# Nanobody mutants against an NlpC/P60 protein

The target is an NlpC/P60 domain-containing protein from a Planctomycetales bacterium: MDCVKETIETRYCRLNGPPGFGDLVLFCEPHGEVFHSAIYIADNVVFTKNGSTMLRPWMFMRLPEMADFYPRTRPIEVRFYRRY

Starting nanobody, numbered sequentially along the chain: QVQLVESGGGLVQAGGSLRLSCAASGRTFNVALVGWFRQAQGKEREFVATINLSSGSAYYTNSVKGRFTISRDDATNTVYLQMNSLKPEDTAIYYCAALELDLDDDPLLIFPPLYWGQGTQVTVSS

A model of the two together, with the target as the first chain:
Amino acid sequence: MDCVKETIETRYCRLNGPPGFGDLVLFCEPHGEVFHSAIYIADNVVFTKNGSTMLRPWMFMRLPEMADFYPRTRPIEVRFYRRY
Amino acid sequence: QVQLVESGGGLVQAGGSLRLSCAASGRTFNVALVGWFRQAQGKEREFVATINLSSGSAYYTNSVKGRFTISRDDATNTVYLQMNSLKPEDTAIYYCAALELDLDDDPLLIFPPLYWGQGTQVTVSS
Repeated sequence: MDCVKETIETRYCRLNGPPGFGDLVLFCEPHGEVFHSAIYIADNVVFTKNGSTMLRPWMFMRLPEMADFYPRTRPIEVRFYRRY
Repeated sequence: QVQLVESGGGLVQAGGSLRLSCAASGRTFNVALVGWFRQAQGKEREFVATINLSSGSAYYTNSVKGRFTISRDDATNTVYLQMNSLKPEDTAIYYCAALELDLDDDPLLIFPPLYWGQGTQVTVSS
């Protein structure tokens, strides 16, 4: 966690505009904890691994459908980053 | 670390077909995705298709679904884009791109390098 946050702050630029192929997508709690990541593809589709077991494949998913997995009472922030 | 060379572009009549190739060389063992992009004169580069090299699954932008097929040949480290039923609006420089990712890694630790080829011209005449 701390290594990931430090790497993002030193090697990546947070995007204010739309993401592109290969950009990093982070799912964050309001207090800054990252609990999921994905690679942006296009057309609101990401490439991600949902789960830690070896049986969970990397797959293409629509970004809005991923966001719908979380309760509306728990605020979730999606942030986009690009490597310098 | 990864070099990509596109080929197979050219001039073709509307309704015709072309097959583009993207040959990868160098340290290719961690290339997880290969994608095709295109850029028409005066427009931004846009996504066309991508393939997951481990599973073979693919994703296509809506305007090419049913006409274009992305595929791979692991023996030659080559990804193909078969383009059928070509239209004048498919005219563009086509680029392949490769995304390096160790698929066994924890997703929270991934910061993948992205590599681009030099492009190949496709021209579809009406």

All structures and binding outcomes here are computed predictions, not measurements.

## CDR contacts with the target's strands

Is Y59T+L108W+I110V+L114I likely to strengthen binding over the starting design, our first parent? Tyr59 touches target Val45 and Phe60, Leu108 target Met1, His36 and Ser37, Ile110 target Ile39 and Trp58, and Leu114 target Phe21.

No, it is probably neutral, so the parent stays. Trp108 lies along target Val34, Phe35 and His36, and Ile114 adds target Gly22, perhaps offsetting the shorter reach of Thr59 and Val110.

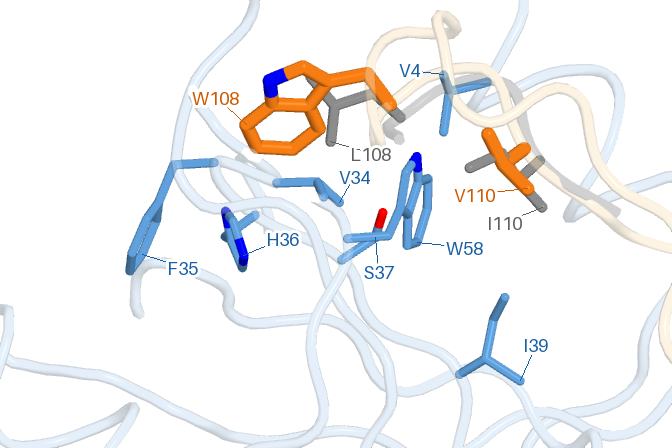
L108W and I110V near target Phe35, His36 and Trp58, with old side chains gray, new ones orange and target residues blue. Each close-up shows one of several predicted models, with close polar atoms joined by dashes; the text goes by what most predictions agree on, which may be fewer bonds.

What would L33R+N52K+L101P+P107W do to target engagement? Leu33 and Asn52 meet target Phe47 and Phe60, Leu101 target Phe47 and Trp58, and Pro107 target Ser37, Lys49 and Trp58.

Engagement is probably far weaker, and the parent is kept. No reliable complex emerges. Charges against aromatic rings, a backbone-restricting proline and a bulky tryptophan could each contribute.

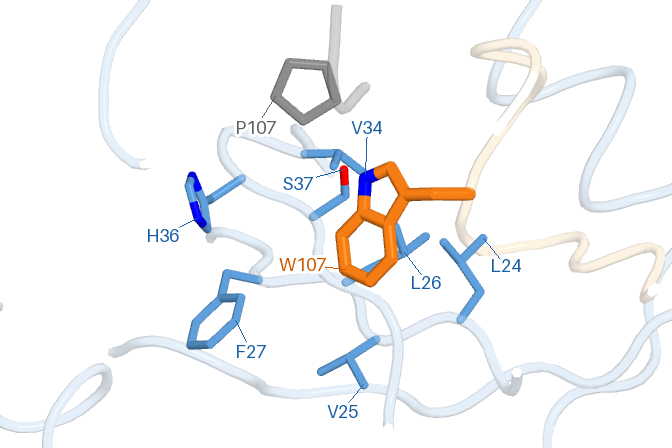
P107W overlaid on the parent's pose, near target Leu24, His36 and Ser37.

Does L33I+T50A+L99Q+F111M help or hurt? Leu33 touches target Phe47 and Phe60, Thr50 target Phe60, Leu99 target Phe21 and Ile39, and Phe111 target Thr7 and Tyr12.

Neither, by prediction, so nothing carries forward. Ile33 reaches target Phe21, Ile41 and Phe47, Gln99 keeps only target Ile39, and Met111 finds target Leu24, Ile39 and Arg83. Hydrophobic contact seems redistributed rather than lost.

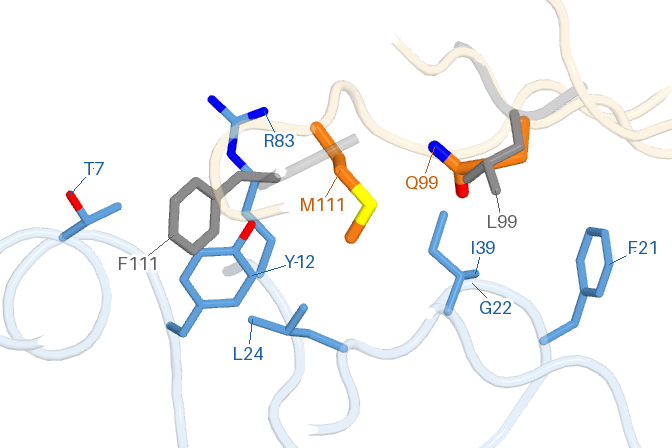
F111M and L99Q near target Phe21, Leu24 and Ile39.

Is binding gained or reduced with L33Y+T50V+N52D+L101I? Together, Leu33, Thr50, Asn52 and Leu101 cover target Phe47, Trp58 and Phe60.

Reduced, in the prediction, and the parent stands. The mutant has no dependable pose. Tyrosine may crowd this aromatic patch, and aspartate would be costly to bury there.

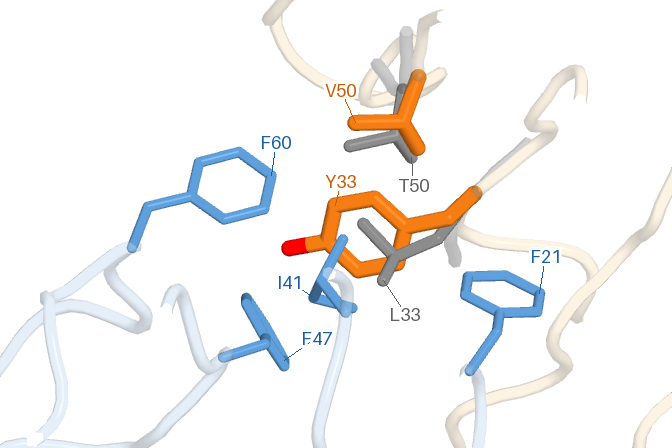
L33Y and T50V near target Ile41, Phe47 and Phe60.

Is the N52T+L103E+D105Q+L108Q mutant a stronger binder than the parent? Asn52 touches target Phe47 and Phe60, Leu103 target Phe47 and Trp58, and Leu108 target Met1, His36 and Ser37. Asp105 grazes target Trp58.

No, it is predicted to be equivalent and is set aside. Thr52 retains both rings, Glu103 preserves a backbone hydrogen bond to target Trp58, and Gln108 bonds to target Phe35's backbone. Keeping these holds may make the added polarity tolerable.

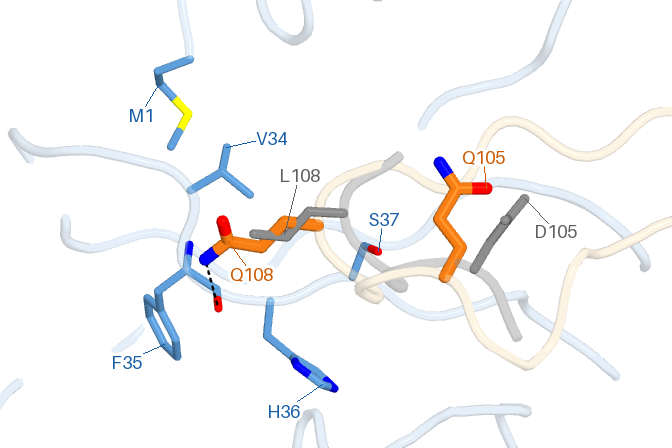
L108Q and D105Q, with target Val34, Phe35 and His36.

Does L33E+Y59F+P112V+L114I improve or worsen binding? Leu33 rests against target Phe47 and Phe60, Tyr59 target Val45 and Phe60, Pro112 target Ile39, and Leu114 target Phe21.

It probably worsens it, leaving the parent in place. The pose is uncertain, but a glutamate at position 33, facing aromatic rings, is a plausible culprit.

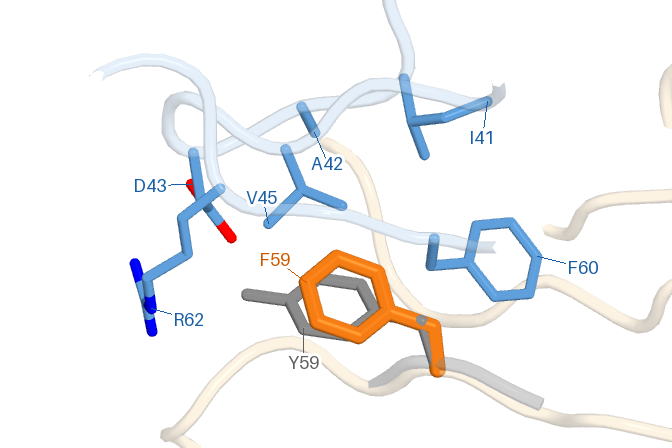
Y59F overlaid on the parent's pose, near target Val45 and Phe60.

## CDR3 and its CDR2 neighbors

Is L108R+F111Y likely to strengthen binding? Leu108 meets target Met1, His36 and Ser37, and Phe111 target Thr7 and Tyr12.

No, it is probably neutral and is not kept. Arg108 has no lasting partner, while Tyr111 touches target Leu24 and makes backbone hydrogen bonds with target Tyr12 and Arg83, possibly compensating.

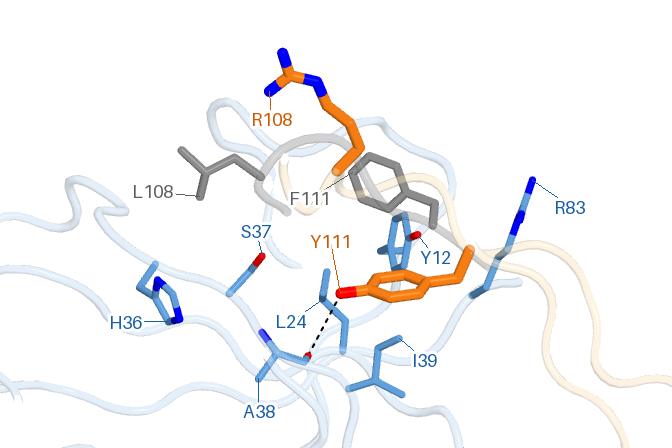
F111Y and L108R near target Tyr12, Leu24 and Arg83.

What follows for engagement from A58T+L109A+F111A+L114N? Ala58 brushes target Phe60 and Leu109 target Val4. Phe111 touches target Thr7 and Tyr12, and Leu114 target Phe21.

Probably no change, so the parent remains. Ala111 makes a backbone hydrogen bond with target Tyr12, and Asn114 bonds to target Phe21's backbone. Neither position seems to require a large hydrophobic side chain here.

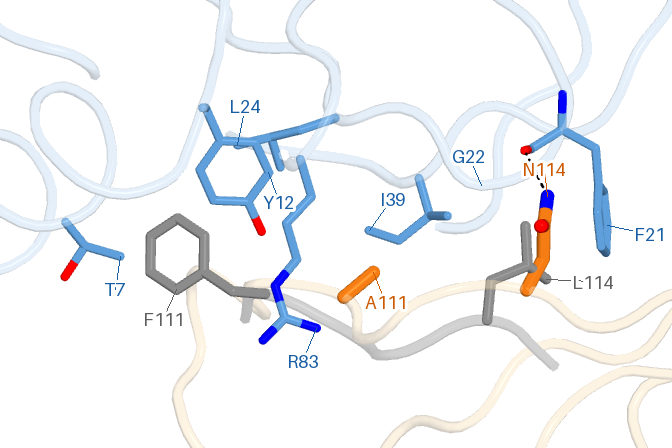
F111A and L114N near target Tyr12 and Phe21.

Does N52M+S57V+L99S+F111L help or hurt? Asn52 contacts target Phe47 and Phe60, Leu99 target Phe21 and Ile39, and Phe111 target Thr7 and Tyr12. Ser57 skims target Phe60.

It is predicted to hurt and is dropped. Without a trustworthy pose the cause is unclear, though Met52 could be too long, or Ser99 too short to cover target Ile39.

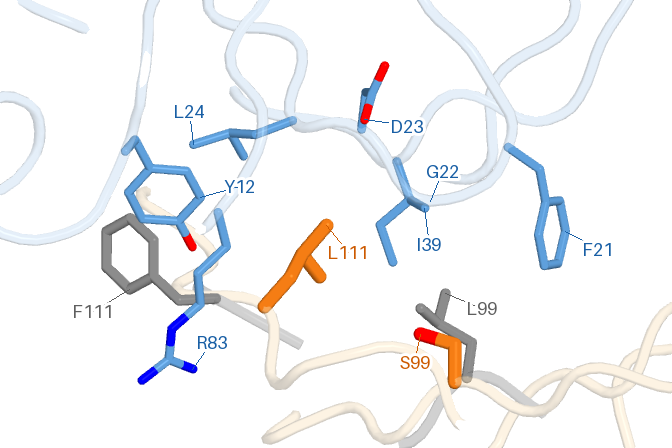
F111L and L99S near target Tyr12, Phe21 and Ile39.

Is binding gained or reduced with Y59T+L101A+L109A+L114I? Tyr59 touches target Val45 and Phe60, Leu101 target Phe47 and Trp58, and Leu114 target Phe21. Leu109 grazes target Val4.

Predicted binding is reduced, with no convincing pose, and the parent stays. The other three swaps appear in neutral mutants, so suspicion falls on L101A, which would leave a gap beside the two target rings.

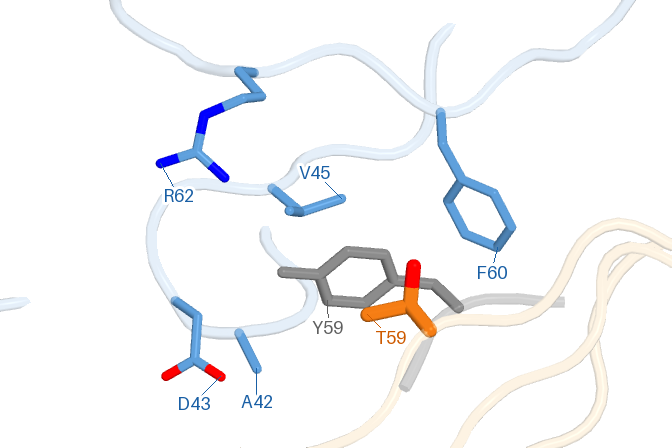
Y59T near target Val45 and Phe60.

Is P107I+F111W+P113Y+L114H a stronger binder than the parent? Pro107 touches target Lys49 and Trp58 and makes a backbone hydrogen bond with target Ser37. Phe111 meets target Thr7 and Tyr12, Leu114 meets target Phe21, and Pro113 has no steady partner.

Yes, it is predicted to be stronger and becomes the parent. Tyr113 lies against target Arg83 and hydrogen-bonds to it. Ile107 keeps the backbone bond and reaches target Ser52, while Trp111 and His114 inherit the old partners. The added contact, or freeing the loop of two prolines, may explain the gain.

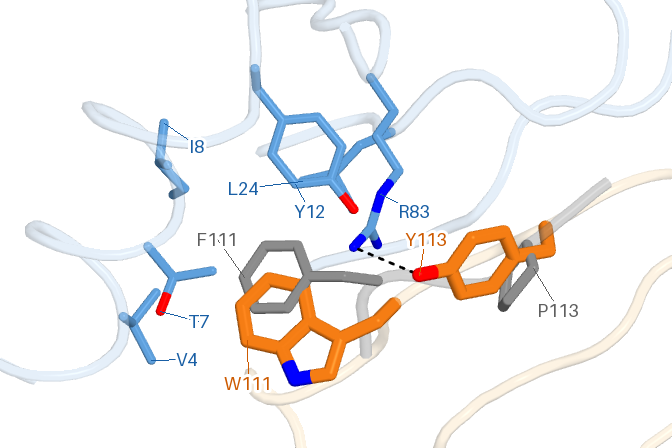
F111W and P113Y near target Thr7, Tyr12 and Arg83.

Does N52R+D106E improve or worsen binding? In the new parent, Asn52 touches target Phe47 and Phe60 and hydrogen-bonds to target Trp58's backbone. Asp106 brushes target Ser52.

It probably worsens it and is discarded. Arg52 keeps the bond but shifts from target Phe60 to Trp58, and Glu106 has no stable contact. A long, charged side chain may fit poorly among these rings.

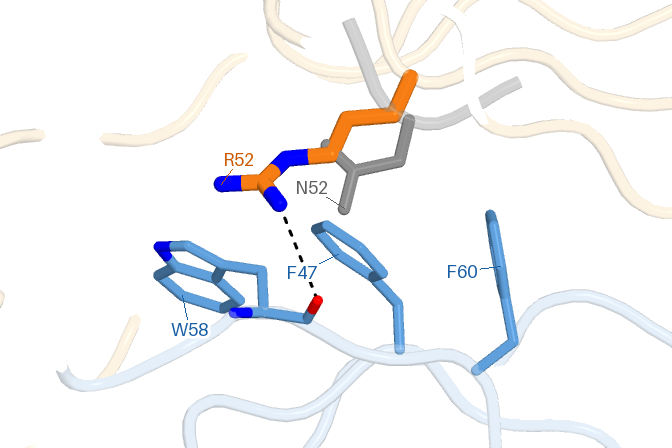
N52R near target Phe47, Trp58 and Phe60.

## Around the target's helix, Arg83 and Phe60

Is I110T+W111M likely to strengthen binding? Ile110 sits against target Ile39 and Trp58, and Trp111 against target Thr7 and Tyr12.

Yes, likely, and both swaps carry forward. Met111 moves to target Arg11 and Arg83, Thr110 loses steady contact, and Ile107 gains target Ala38. Smaller side chains may let the loop resettle, but the contacts give no clear explanation.

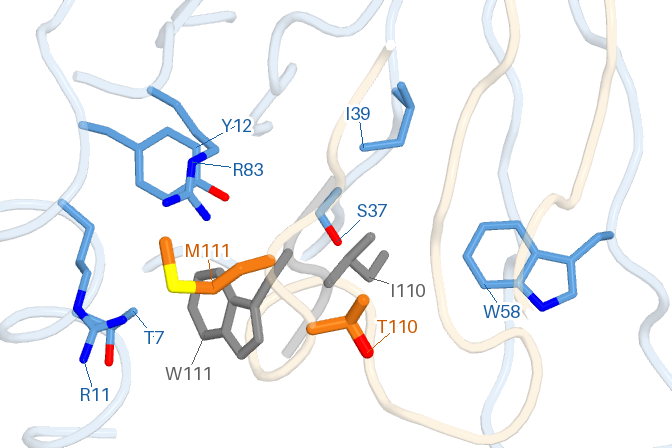
W111M and I110T near target Arg11, Ile39 and Arg83.

How would I107P+M111I+P112I+H114L affect engagement? Ile107 now touches target Leu24, Ser37, Ala38, Ile39 and Trp58. Met111 meets target Arg11 and Arg83, Pro112 target Ile39, and His114 target Phe21 and Gly22.

Probably not at all, so the parent holds. Pro107 regains its original partners and Ile111 makes only glancing contact. Ile112 adds a backbone hydrogen bond with target Arg83, perhaps balancing the losses.

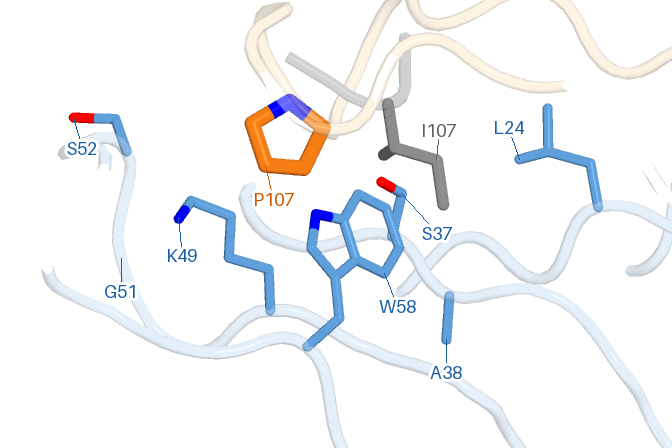
I107P near target Ser37, Lys49 and Trp58.

Does Y59H+L101I+L108V+P112E help or hurt? Tyr59 touches target Val45 and Phe60, Leu101 target Phe47 and Trp58, Leu108 target Val4, Ile8 and Leu24, and Pro112 target Ile39.

It hurts predicted binding and is not adopted. Ile101 keeps both rings, but His59 loses target Phe60, and Val108 makes only a backbone bond with target Ser37. Glu112 puts a charge beside target Ile39. Poorer hydrophobic coverage may be responsible.

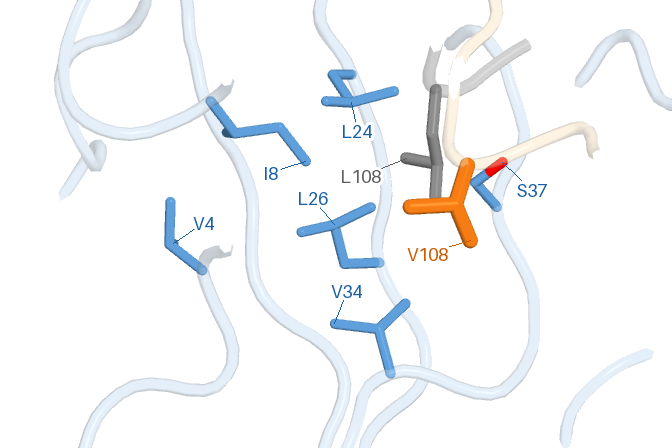
L108V near target Val4, Ile8, Leu24 and Ser37.

Is binding gained or reduced with Y59R+L109F+T110I+Y113S? Tyr59 meets target Val45 and Phe60, and Tyr113 hydrogen-bonds to target Arg83. Leu109 skims target Val4, and Thr110 lacks a steady partner.

Gained, by prediction, making this the parent. Phe109 settles against target Val4, and the restored Ile110 covers target Leu24, Ile39 and Trp58. Arg59 keeps target Phe60. The added hydrophobic contact plausibly outweighs the hydrogen bond lost with Ser113.

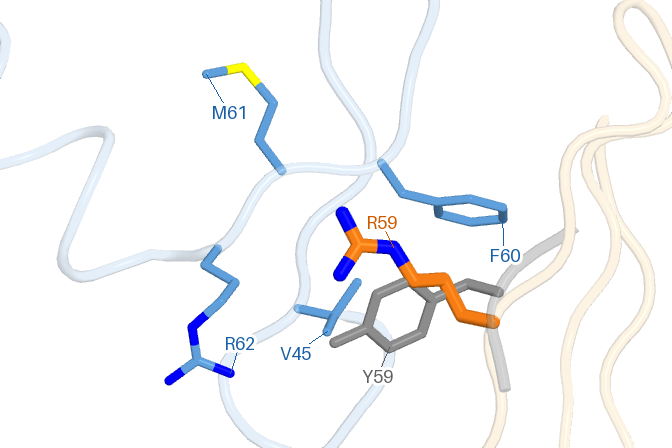
Y59R near target Val45 and Phe60.

Is S54P+I107P+M111I+S113F a stronger binder than the parent? Ile107 touches target His36, Ser37, Lys49 and Trp58, and Met111 target Thr7 and Arg11. Ser113 grazes target Arg83, and Ser54 has no lasting contact.

No, it is predicted to be weaker, so the parent stays. Phe113 meets target Arg83, but Pro107 loses target His36 and Trp58, and Ile111 sits loosely. Those two swaps also appear in a neutral mutant, so their cost may depend on context, or Pro54 may strain CDR2.

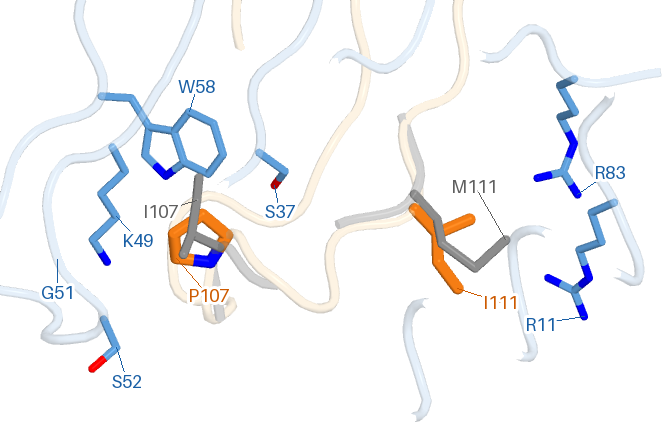
I107P and M111I near target Arg11, Ser37 and Trp58.

## The whole interface

Which design is best overall? It is the last parent, which differs from the start by Y59R+P107I+L109F+F111M+P113S+L114H. Its predicted binding is far better than the start's, with moderate confidence in the modelled interface.

Its sequence is: QVQLVESGGGLVQAGGSLRLSCAASGRTFNVALVGWFRQAQGKEREFVATINLSSGSARYTNSVKGRFTISRDDATNTVYLQMNSLKPEDTAIYYCAALELDLDDDILFIMPSHYWGQGTQVTVSS

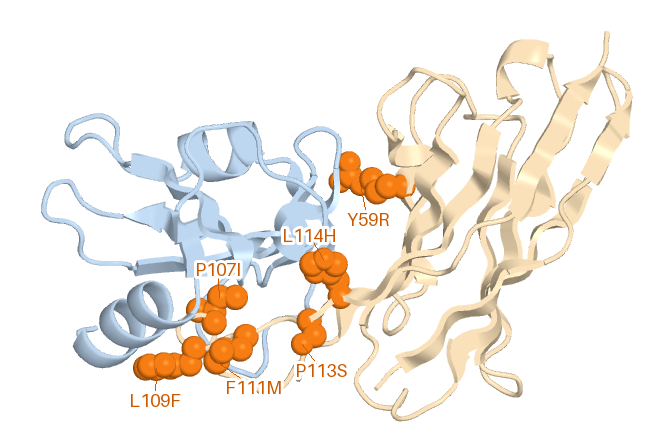
The final complex, with the target pale blue, the nanobody pale orange and changed side chains as orange spheres.

What does this target want from a binder? Every mutant combines swaps, so individual preferences are inferred. The predictions favor a hydrophobic core in which binder Leu33, Leu99, Leu101 and Leu103 cover target Phe21, Ile39, Phe47, Trp58 and Phe60, with a compact polar residue such as Asn at binder position 52.

Along CDR3, they favor backbone hydrogen bonds to target Ser37 and Trp58, and hydrophobic side chains: Ile107 and Ile110 by target Trp58, and Phe109 and Met111 against the target's helix. Binder positions 108, 111 and 114 accept varied chemistry.

The changes to avoid, all from mutants predicted to bind worse, are charged or aromatic residues at binder position 33, charged or long ones at 52, and any tested replacement of Leu101.